Fitting a minibinder to a helical face of a Corynebacterium phosphatase

The chemical problem at this site is that oily and charged groups lie side by side. Along one helix of the target, leucine and phenylalanine are interspersed with acids, arginines and small polar residues. A binder has to cover the nonpolar surface while leaving the polar groups either a partner or access to water. The target is a phosphotyrosine protein phosphatase I domain-containing protein from Corynebacterium, and the binder is a 90-residue minibinder.

Target sequence: MSEVLFVSSSNMGLSRVLEGLLRQAAPGLTVLSAGISIDDDDRGLDEDARRALCEVGARCDGDPHQLTPSLADSADVVIVVGKIDVSDYIAPDVETERWEYDDPADRGIYGYSRYAELRDFFTLRVNTLAERFAA

Starting binder: SPVAVATVELLAKFSDEQLSRIMKGVEDLEEIYVQFVGPKPEDLTKEQLEAFINLLSRIVKLPNLKEDIKKILEERLSEVQSELAKKEAQ

Predicted structure:
Amino acid sequence: MSEVLFVSSSNMGLSRVLEGLLRQAAPGLTVLSAGISIDDDDRGLDEDARRALCEVGARCDGDPHQLTPSLADSADVVIVVGKIDVSDYIAPDVETERWEYDDPADRGIYGYSRYAELRDFFTLRVNTLAERFAA
Amino acid sequence: SPVAVATVELLAKFSDEQLSRIMKGVEDLEEIYVQFVGPKPEDLTKEQLEAFINLLSRIVKLPNLKEDIKKILEERLSEVQSELAKKEAQ
């Protein structure tokens, strides 16, 4: 079974949105996410990100996870979201892709509306990724 | 493969504003071919052809749609419209 790992900074928002979307699109795929700067007090999922997922019938249960070299090594592909530096965690031989985006926050769009835009922006790319690993 | 069928069914639920954002996220024309140009029209049911026509008609009218994407989708729209017309005449 193939495994995809999404990586963001906090693992409270965008990487969780992408995890939920890909899991919905490819139920037979193992989909995980992690962050590089986890807050010890963070639990669950950002409420606005959860709302954006629910709106399209997706979800992402559980708590944030810290990225580790072991977690990255177990993935068939690691998707790094944004411009964060993950070089301390990912060996050179791990297949890695970088998904960049224009942050709606730079246009004054925050909260649920921000996550809804990002969800929509990535939808086709997530579905295309799902097709590469479908069995 | 029913790839394009599954995508059409999912995307049909989105508003035109959402579809505009989805199309803005396209990085490569391969994504368009994978998601919208797959099954031969003759292999689709009448209901599937109607769903393709409805969705593609909405997408090709979106403002700021890249011209090469628009041309690909307009050709696909013509193909599915022609096949639906055949099935309705039978």

Every structure and every effect on binding described here is a computational prediction, not a measurement. The site consists mainly of the target's helix from Ala116 to Glu131, with Val56 nearby, and the binder meets it with its first three helices and their connecting loops. Each variant is made from the current lead and compared with it, beginning with the starting design.

I32M changes a residue in the binder's third helix that only grazes the target's Leu124. It is predicted to be deleterious. The variant has no reliable bound pose, so new contacts cannot be read; the longer, more flexible methionine may fit poorly where the isoleucine sat.

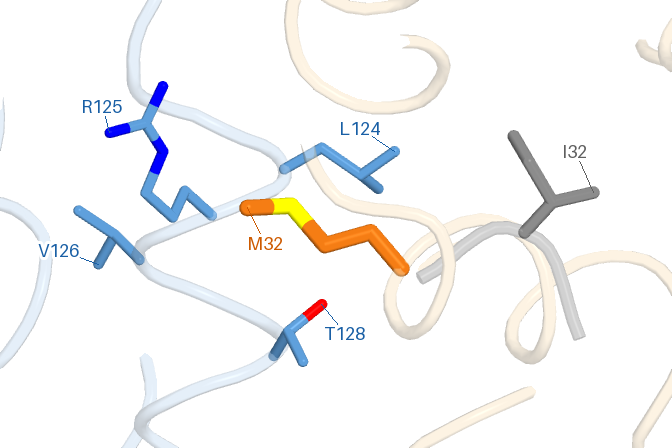
I32M laid onto the earlier pose, with the old side chain gray, the new one orange, and the target's Leu124, Arg125, Val126 and Thr128 blue. In every panel, a dashed line is a polar contact in that particular model; the discussion ignores those that don't recur across predictions.

E31F, in the same helix, replaces a glutamate that rests against the target's Thr128. The predicted effect is neutral. The ring covers Arg125 as well as Thr128, and the binder's Thr7 gains a hydrogen bond to the target's Asn127, but the binder's Glu27 stops packing on Arg125. These changes may cancel.

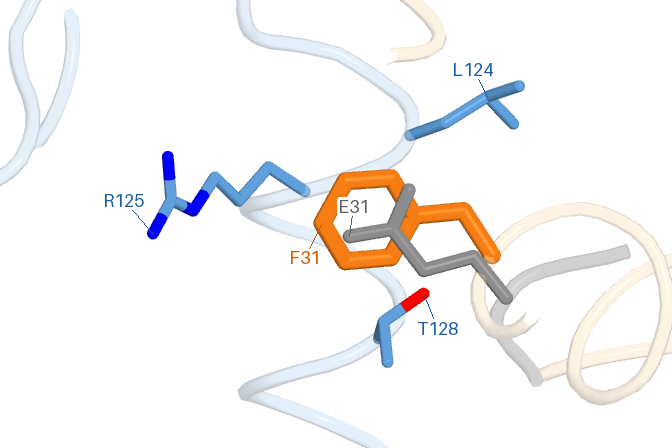
E31F with the target's Leu124, Arg125 and Thr128.

In the binder's second helix, Lys24 brushes the target's Phe121. Substituting it with valine, K24V, leaves predicted binding about where it was. Valine does pack on the ring, a reasonable nonpolar pairing, but that contact apparently adds little.

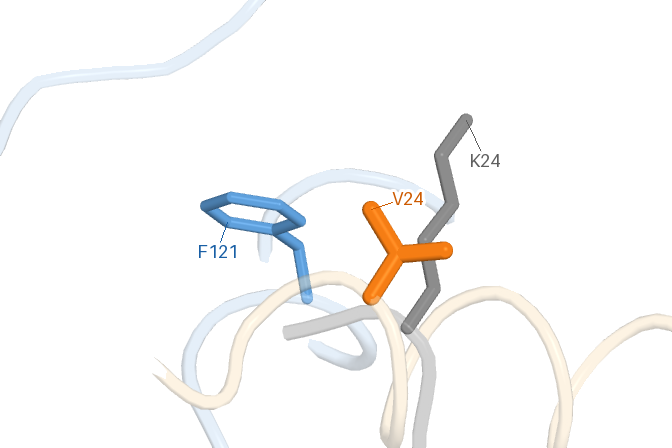
K24V with the target's Phe121.

V34N puts an amide in place of a third-helix valine that lies against the target's Glu131. By the score, the two designs are about level. Asparagine makes only glancing contact with Thr128 and Glu131, while the binder's Thr7 hydrogen-bonds to Asn127 and its Gln35 switches its hydrogen bond from Thr128 to Asn127. The polar groups seem able to rearrange at little cost.

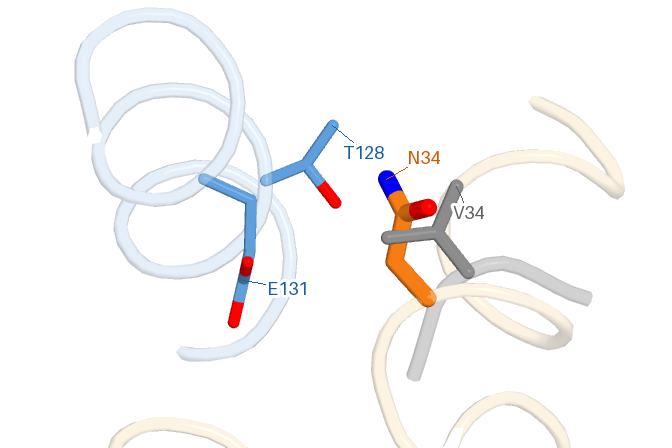
V34N with the target's Thr128 and Glu131.

The binder's Arg21, in the second helix, packs on the target's Glu117 and Asp120 and forms a salt bridge with the latter. R21F is predicted to be neutral. Phenylalanine keeps the packing on Glu117 but gives up Asp120, suggesting that the salt bridge is dispensable, at least with a large side chain in its place.

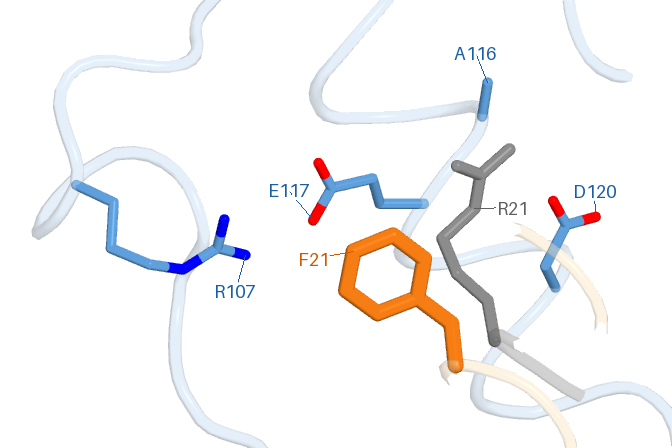
R21F with the target's Arg107, Ala116, Glu117 and Asp120.

Next door, I22R replaces an isoleucine that sits against the target's Asp120 and Thr123. The result is a predicted loss, and no dependable pose emerges. Arginine might have paired with the aspartate, but a long, charged side chain is probably hard to accommodate where a compact nonpolar one was packed.

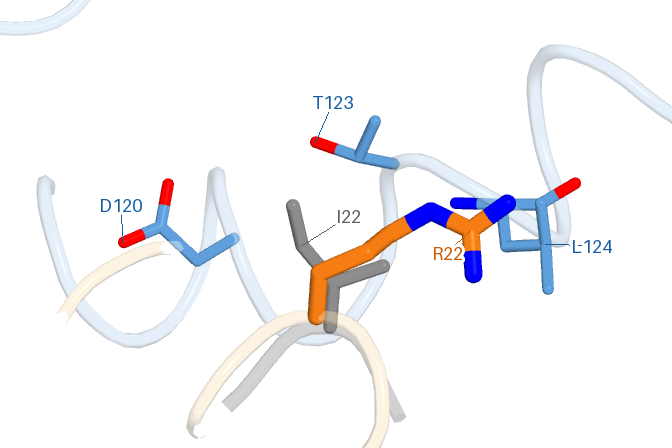
I22R laid onto the earlier pose, with the target's Asp120, Thr123 and Leu124.

F36Y adds a hydroxyl to a third-helix ring that packs on the target's Leu124. This is predicted to weaken binding, and the binder's placement becomes uncertain. A hydroxyl needs room and a hydrogen-bonding partner, and this nonpolar spot may offer neither.

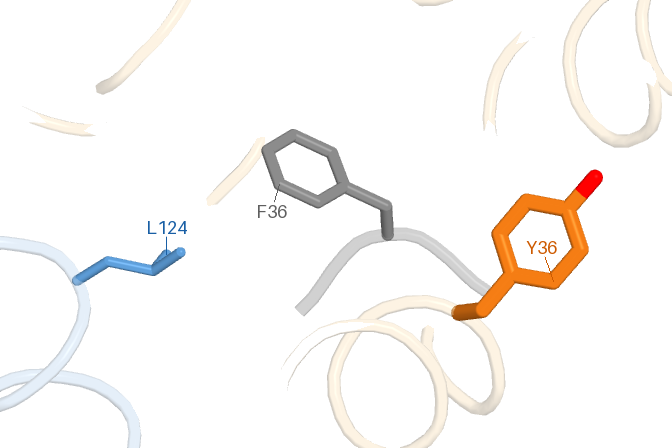
F36Y laid onto the earlier pose, with the target's Leu124.

Gly25, at the end of the binder's second helix, lightly touches the target's Phe121 and Arg125. G25A is inferior by the score and yields no trustworthy pose. The added methyl could obstruct a close approach, or the turn out of the helix could need a backbone conformation that favors glycine.

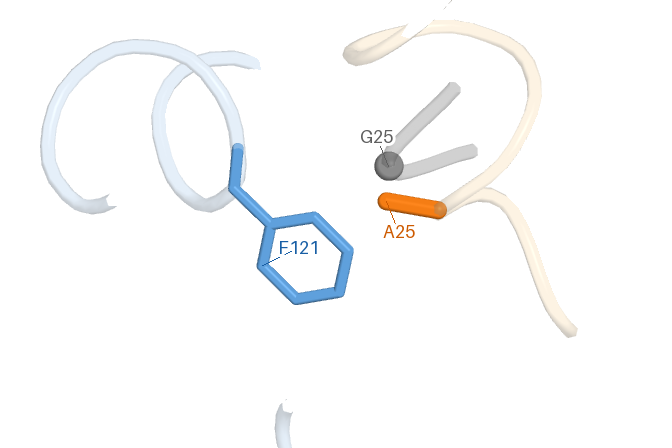
G25A with the target's Phe121.

I32V shortens the binder's Ile32, with its marginal contact to the target's Leu124, by one carbon. The prediction is essentially unchanged. Valine makes no persistent contact with the target, and the binder's Glu31, Val34 and Gln35 each lose some packing. Given the methionine result, this position seems to accept a smaller branched residue more readily than a longer chain.

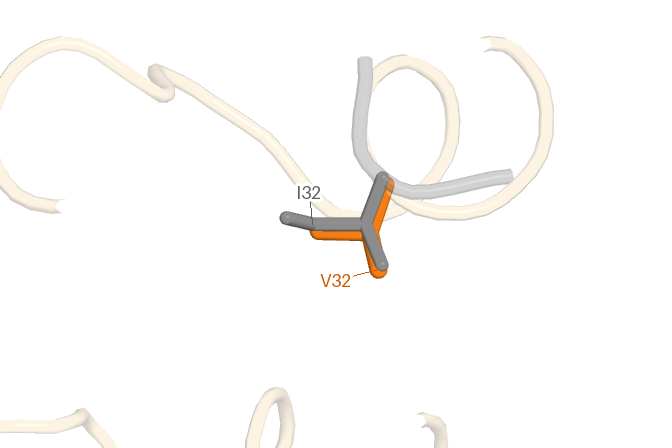
I32V, with the earlier binder laid onto the new pose and no target residue near enough to be drawn.

Gln35, in the binder's third helix, packs on the target's Leu124 and Asn127 and hydrogen-bonds to Thr128. Q35M brings a large predicted gain and becomes the current lead. Methionine gives up that hydrogen bond, keeps the packing on Leu124 and Asn127, and reaches Glu131. It probably covers the leucine without the cost of stripping water from an amide. The binder's Thr7 also hydrogen-bonds to Asn127, but that bond appeared in neutral variants too and is unlikely to explain the gain alone.

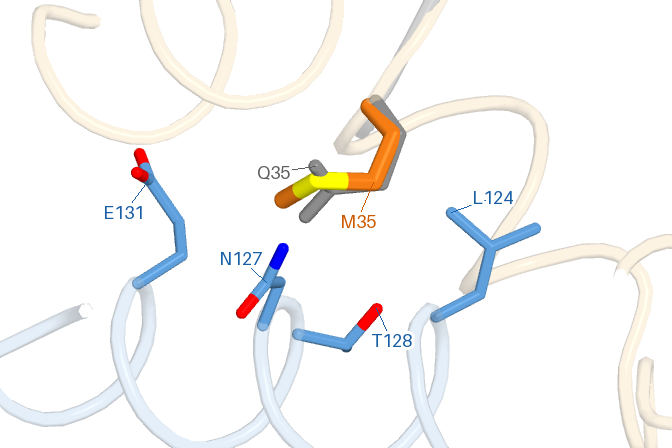
Q35M with the target's Leu124, Asn127, Thr128 and Glu131.

On this background, R21A trims the binder arginine that packs on the target's Glu117 and pairs with Asp120, while lying near the like-charged Arg119. The substitution is predicted to be deleterious. Alanine merely skims Phe121, and new contacts to Asp120 from the binder's Phe14 and Gln18 do not make up the difference. Since phenylalanine was tolerated, albeit before Q35M, the loss of bulk against Glu117 is a likelier cause than the loss of charge alone.

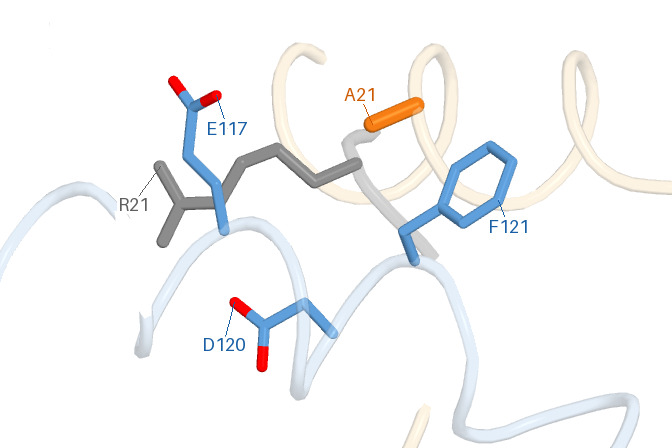
R21A with the target's Glu117, Asp120 and Phe121.

L11I moves the branch point of a residue in the binder's first helix that has only faint contact with the target's Thr123 and Leu124. It is predicted to strengthen binding greatly, so the current lead now carries Q35M and L11I. Isoleucine touches the same residues just as lightly, and the contacts do not explain the effect. A better fit among the binder's own helices is one possibility.

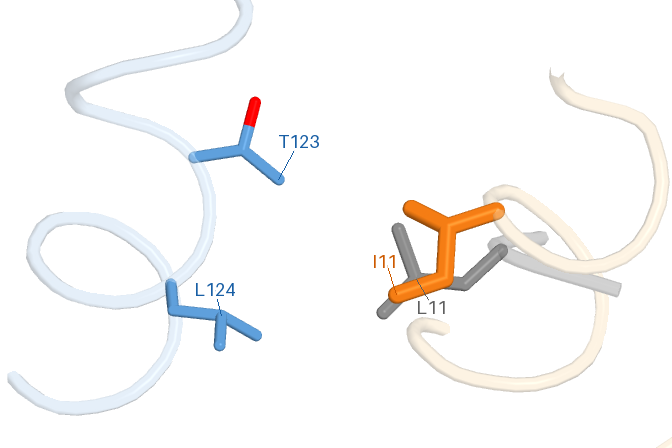
L11I with the target's Thr123 and Leu124.

K24L returns to the binder lysine at the edge of the target's Phe121. There is no appreciable predicted change. Leucine packs on the ring as valine did, again suggesting that nonpolar contact from this position is worth little.

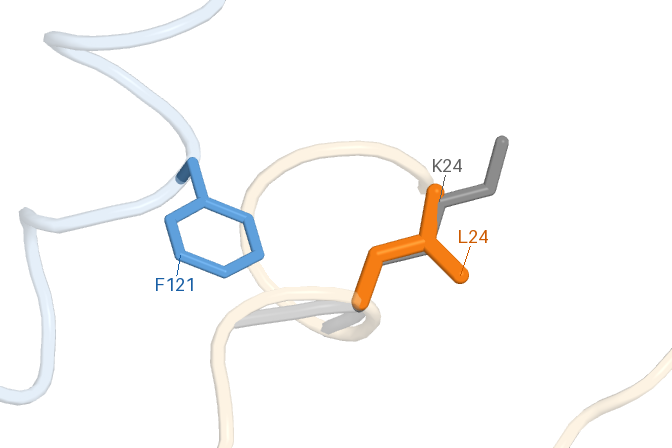
K24L with the target's Phe121.

V3A and E31R are made together. The binder's Val3, in the first helix, packs on the target's Glu131, while its Glu31 now lies against Arg125 and Thr128. The pair produces a large predicted loss, with no credible pose. Alanine removes packing surface and arginine would put a positive charge beside Arg125; either could be responsible, and this variant cannot separate them.

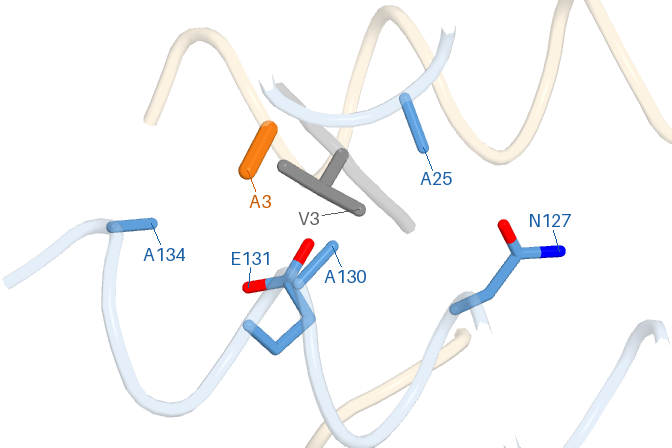
The V3A site in the double variant, with the target's Ala25, Asn127, Ala130, Glu131 and Ala134.

V34T swaps a methyl for a hydroxyl on the binder valine beside the target's Glu131. It is predicted to be neutral. Threonine packs on Thr128 and Glu131, and the binder's Glu31 forms a salt bridge with Arg125. As with asparagine, polarity is tolerated, perhaps because this position remains partly exposed to water.

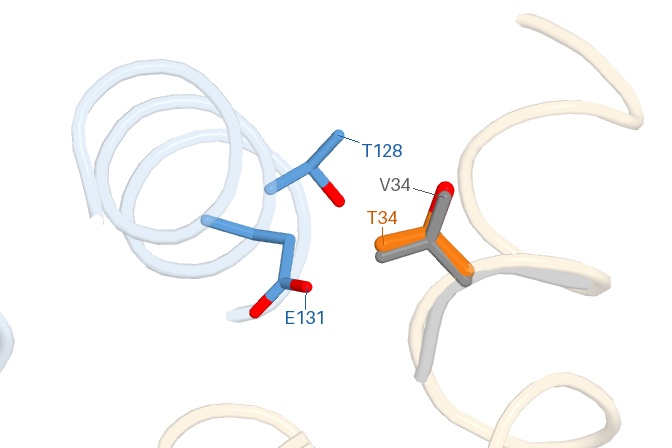
V34T with the target's Thr128 and Glu131.

I22V and K24R arrive together in the binder's second helix, where Ile22 now packs on the target's Asp120 and Leu124 and Lys24 still grazes Phe121. The variant is superior by the score, and both substitutions join the current lead. Each new residue keeps its predecessor's contacts, while the binder's Val3 gains packing on Asn127 and its Glu31 forms a salt bridge with Arg125. A small reseating of the binder could account for this, but that salt bridge also appeared with the neutral V34T, and neither substitution can be credited alone.

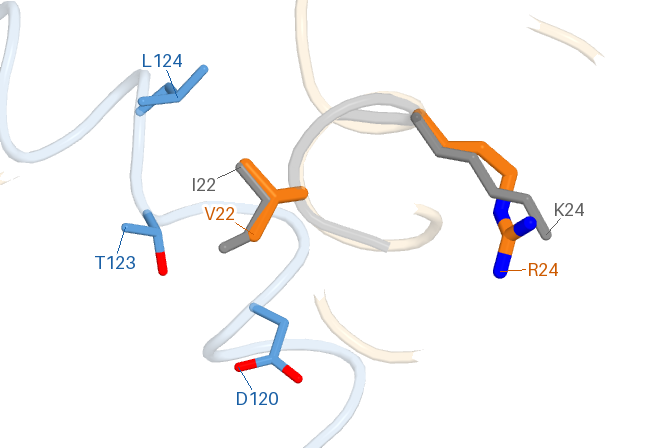
I22V and K24R with the target's Asp120, Thr123 and Leu124.

V26I enlarges a residue in the loop after the binder's second helix that just reaches the target's Leu124. This is predicted to weaken binding. Isoleucine packs on the leucine, and the binder's Val34 picks up Thr128, so the visible contacts do not account for the loss. The extra carbon may crowd the loop or its neighbors.

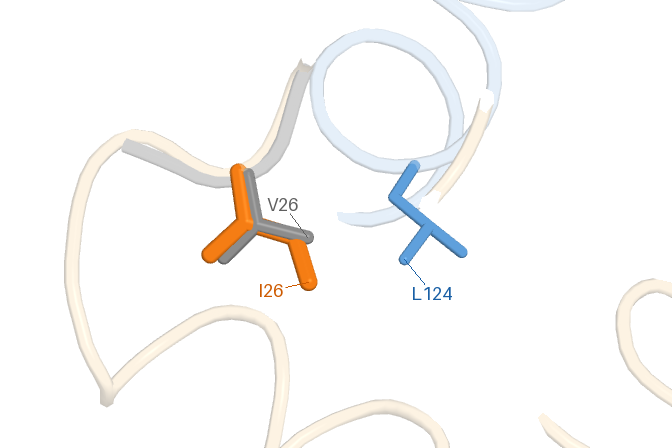
V26I with the target's Leu124.

P2A replaces a proline at the start of the binder's first helix that has no lasting contact with the target. Predicted binding is about the same. Alanine makes no steady contact either, consistent with a position outside the interface.

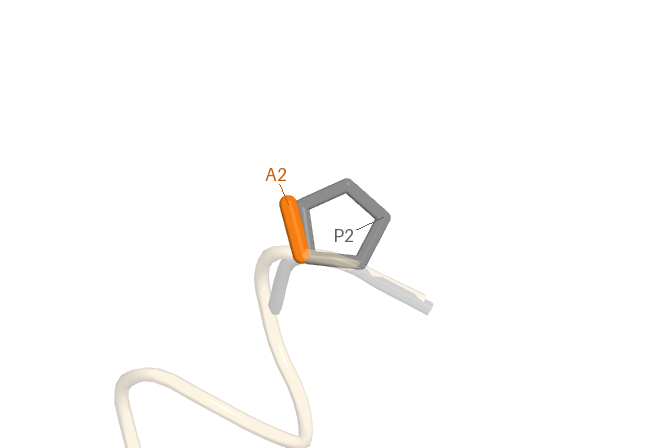
P2A, with no target residue near enough to be drawn.

The best design overall carries L11I, I22V, K24R and Q35M. It is far superior to the start by the score, and its interface is predicted with confidence.

Final binder: SPVAVATVELIAKFSDEQLSRVMRGVEDLEEIYVMFVGPKPEDLTKEQLEAFINLLSRIVKLPNLKEDIKKILEERLSEVQSELAKKEAQ

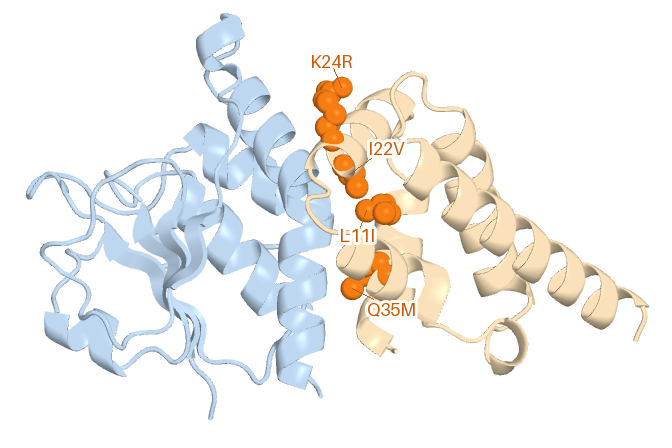
The final complex, with the target pale blue, the binder pale orange, and side chains that differ from the start shown as orange spheres.

The predictions favor a closely fitted nonpolar cover for the target's Leu124, supplied by the binder's Val22, Met35 and Phe36. Methionine is much preferred to glutamine at binder position 35, and isoleucine to leucine at nearby position 11, though the reason there is unclear. Position 21 appears to need a large side chain against the target's Glu117, and position 25 favors glycine, whose backbone hydrogen-bonds to Arg125 in the final model.

Around this center, the modelled binder pairs Glu27 and Glu31 with the target's Arg125, hydrogen-bonds Thr7 to Asn127 and Ser1 to Glu131, and packs Val3 on Asn127 and Glu131, Gln18 on Asp120, and Phe14 on Val56. Most of these contacts are not tested individually. Binder positions 2, 24 and 34 tolerate the substitutions tried. The predictions argue against arginine at 22, tyrosine at 36, methionine at 32, isoleucine at 26, alanine at 21 or 25, and the combination of V3A with E31R. Near Leu124, they favor side chains that are nonpolar and no bulkier than the space appears to allow.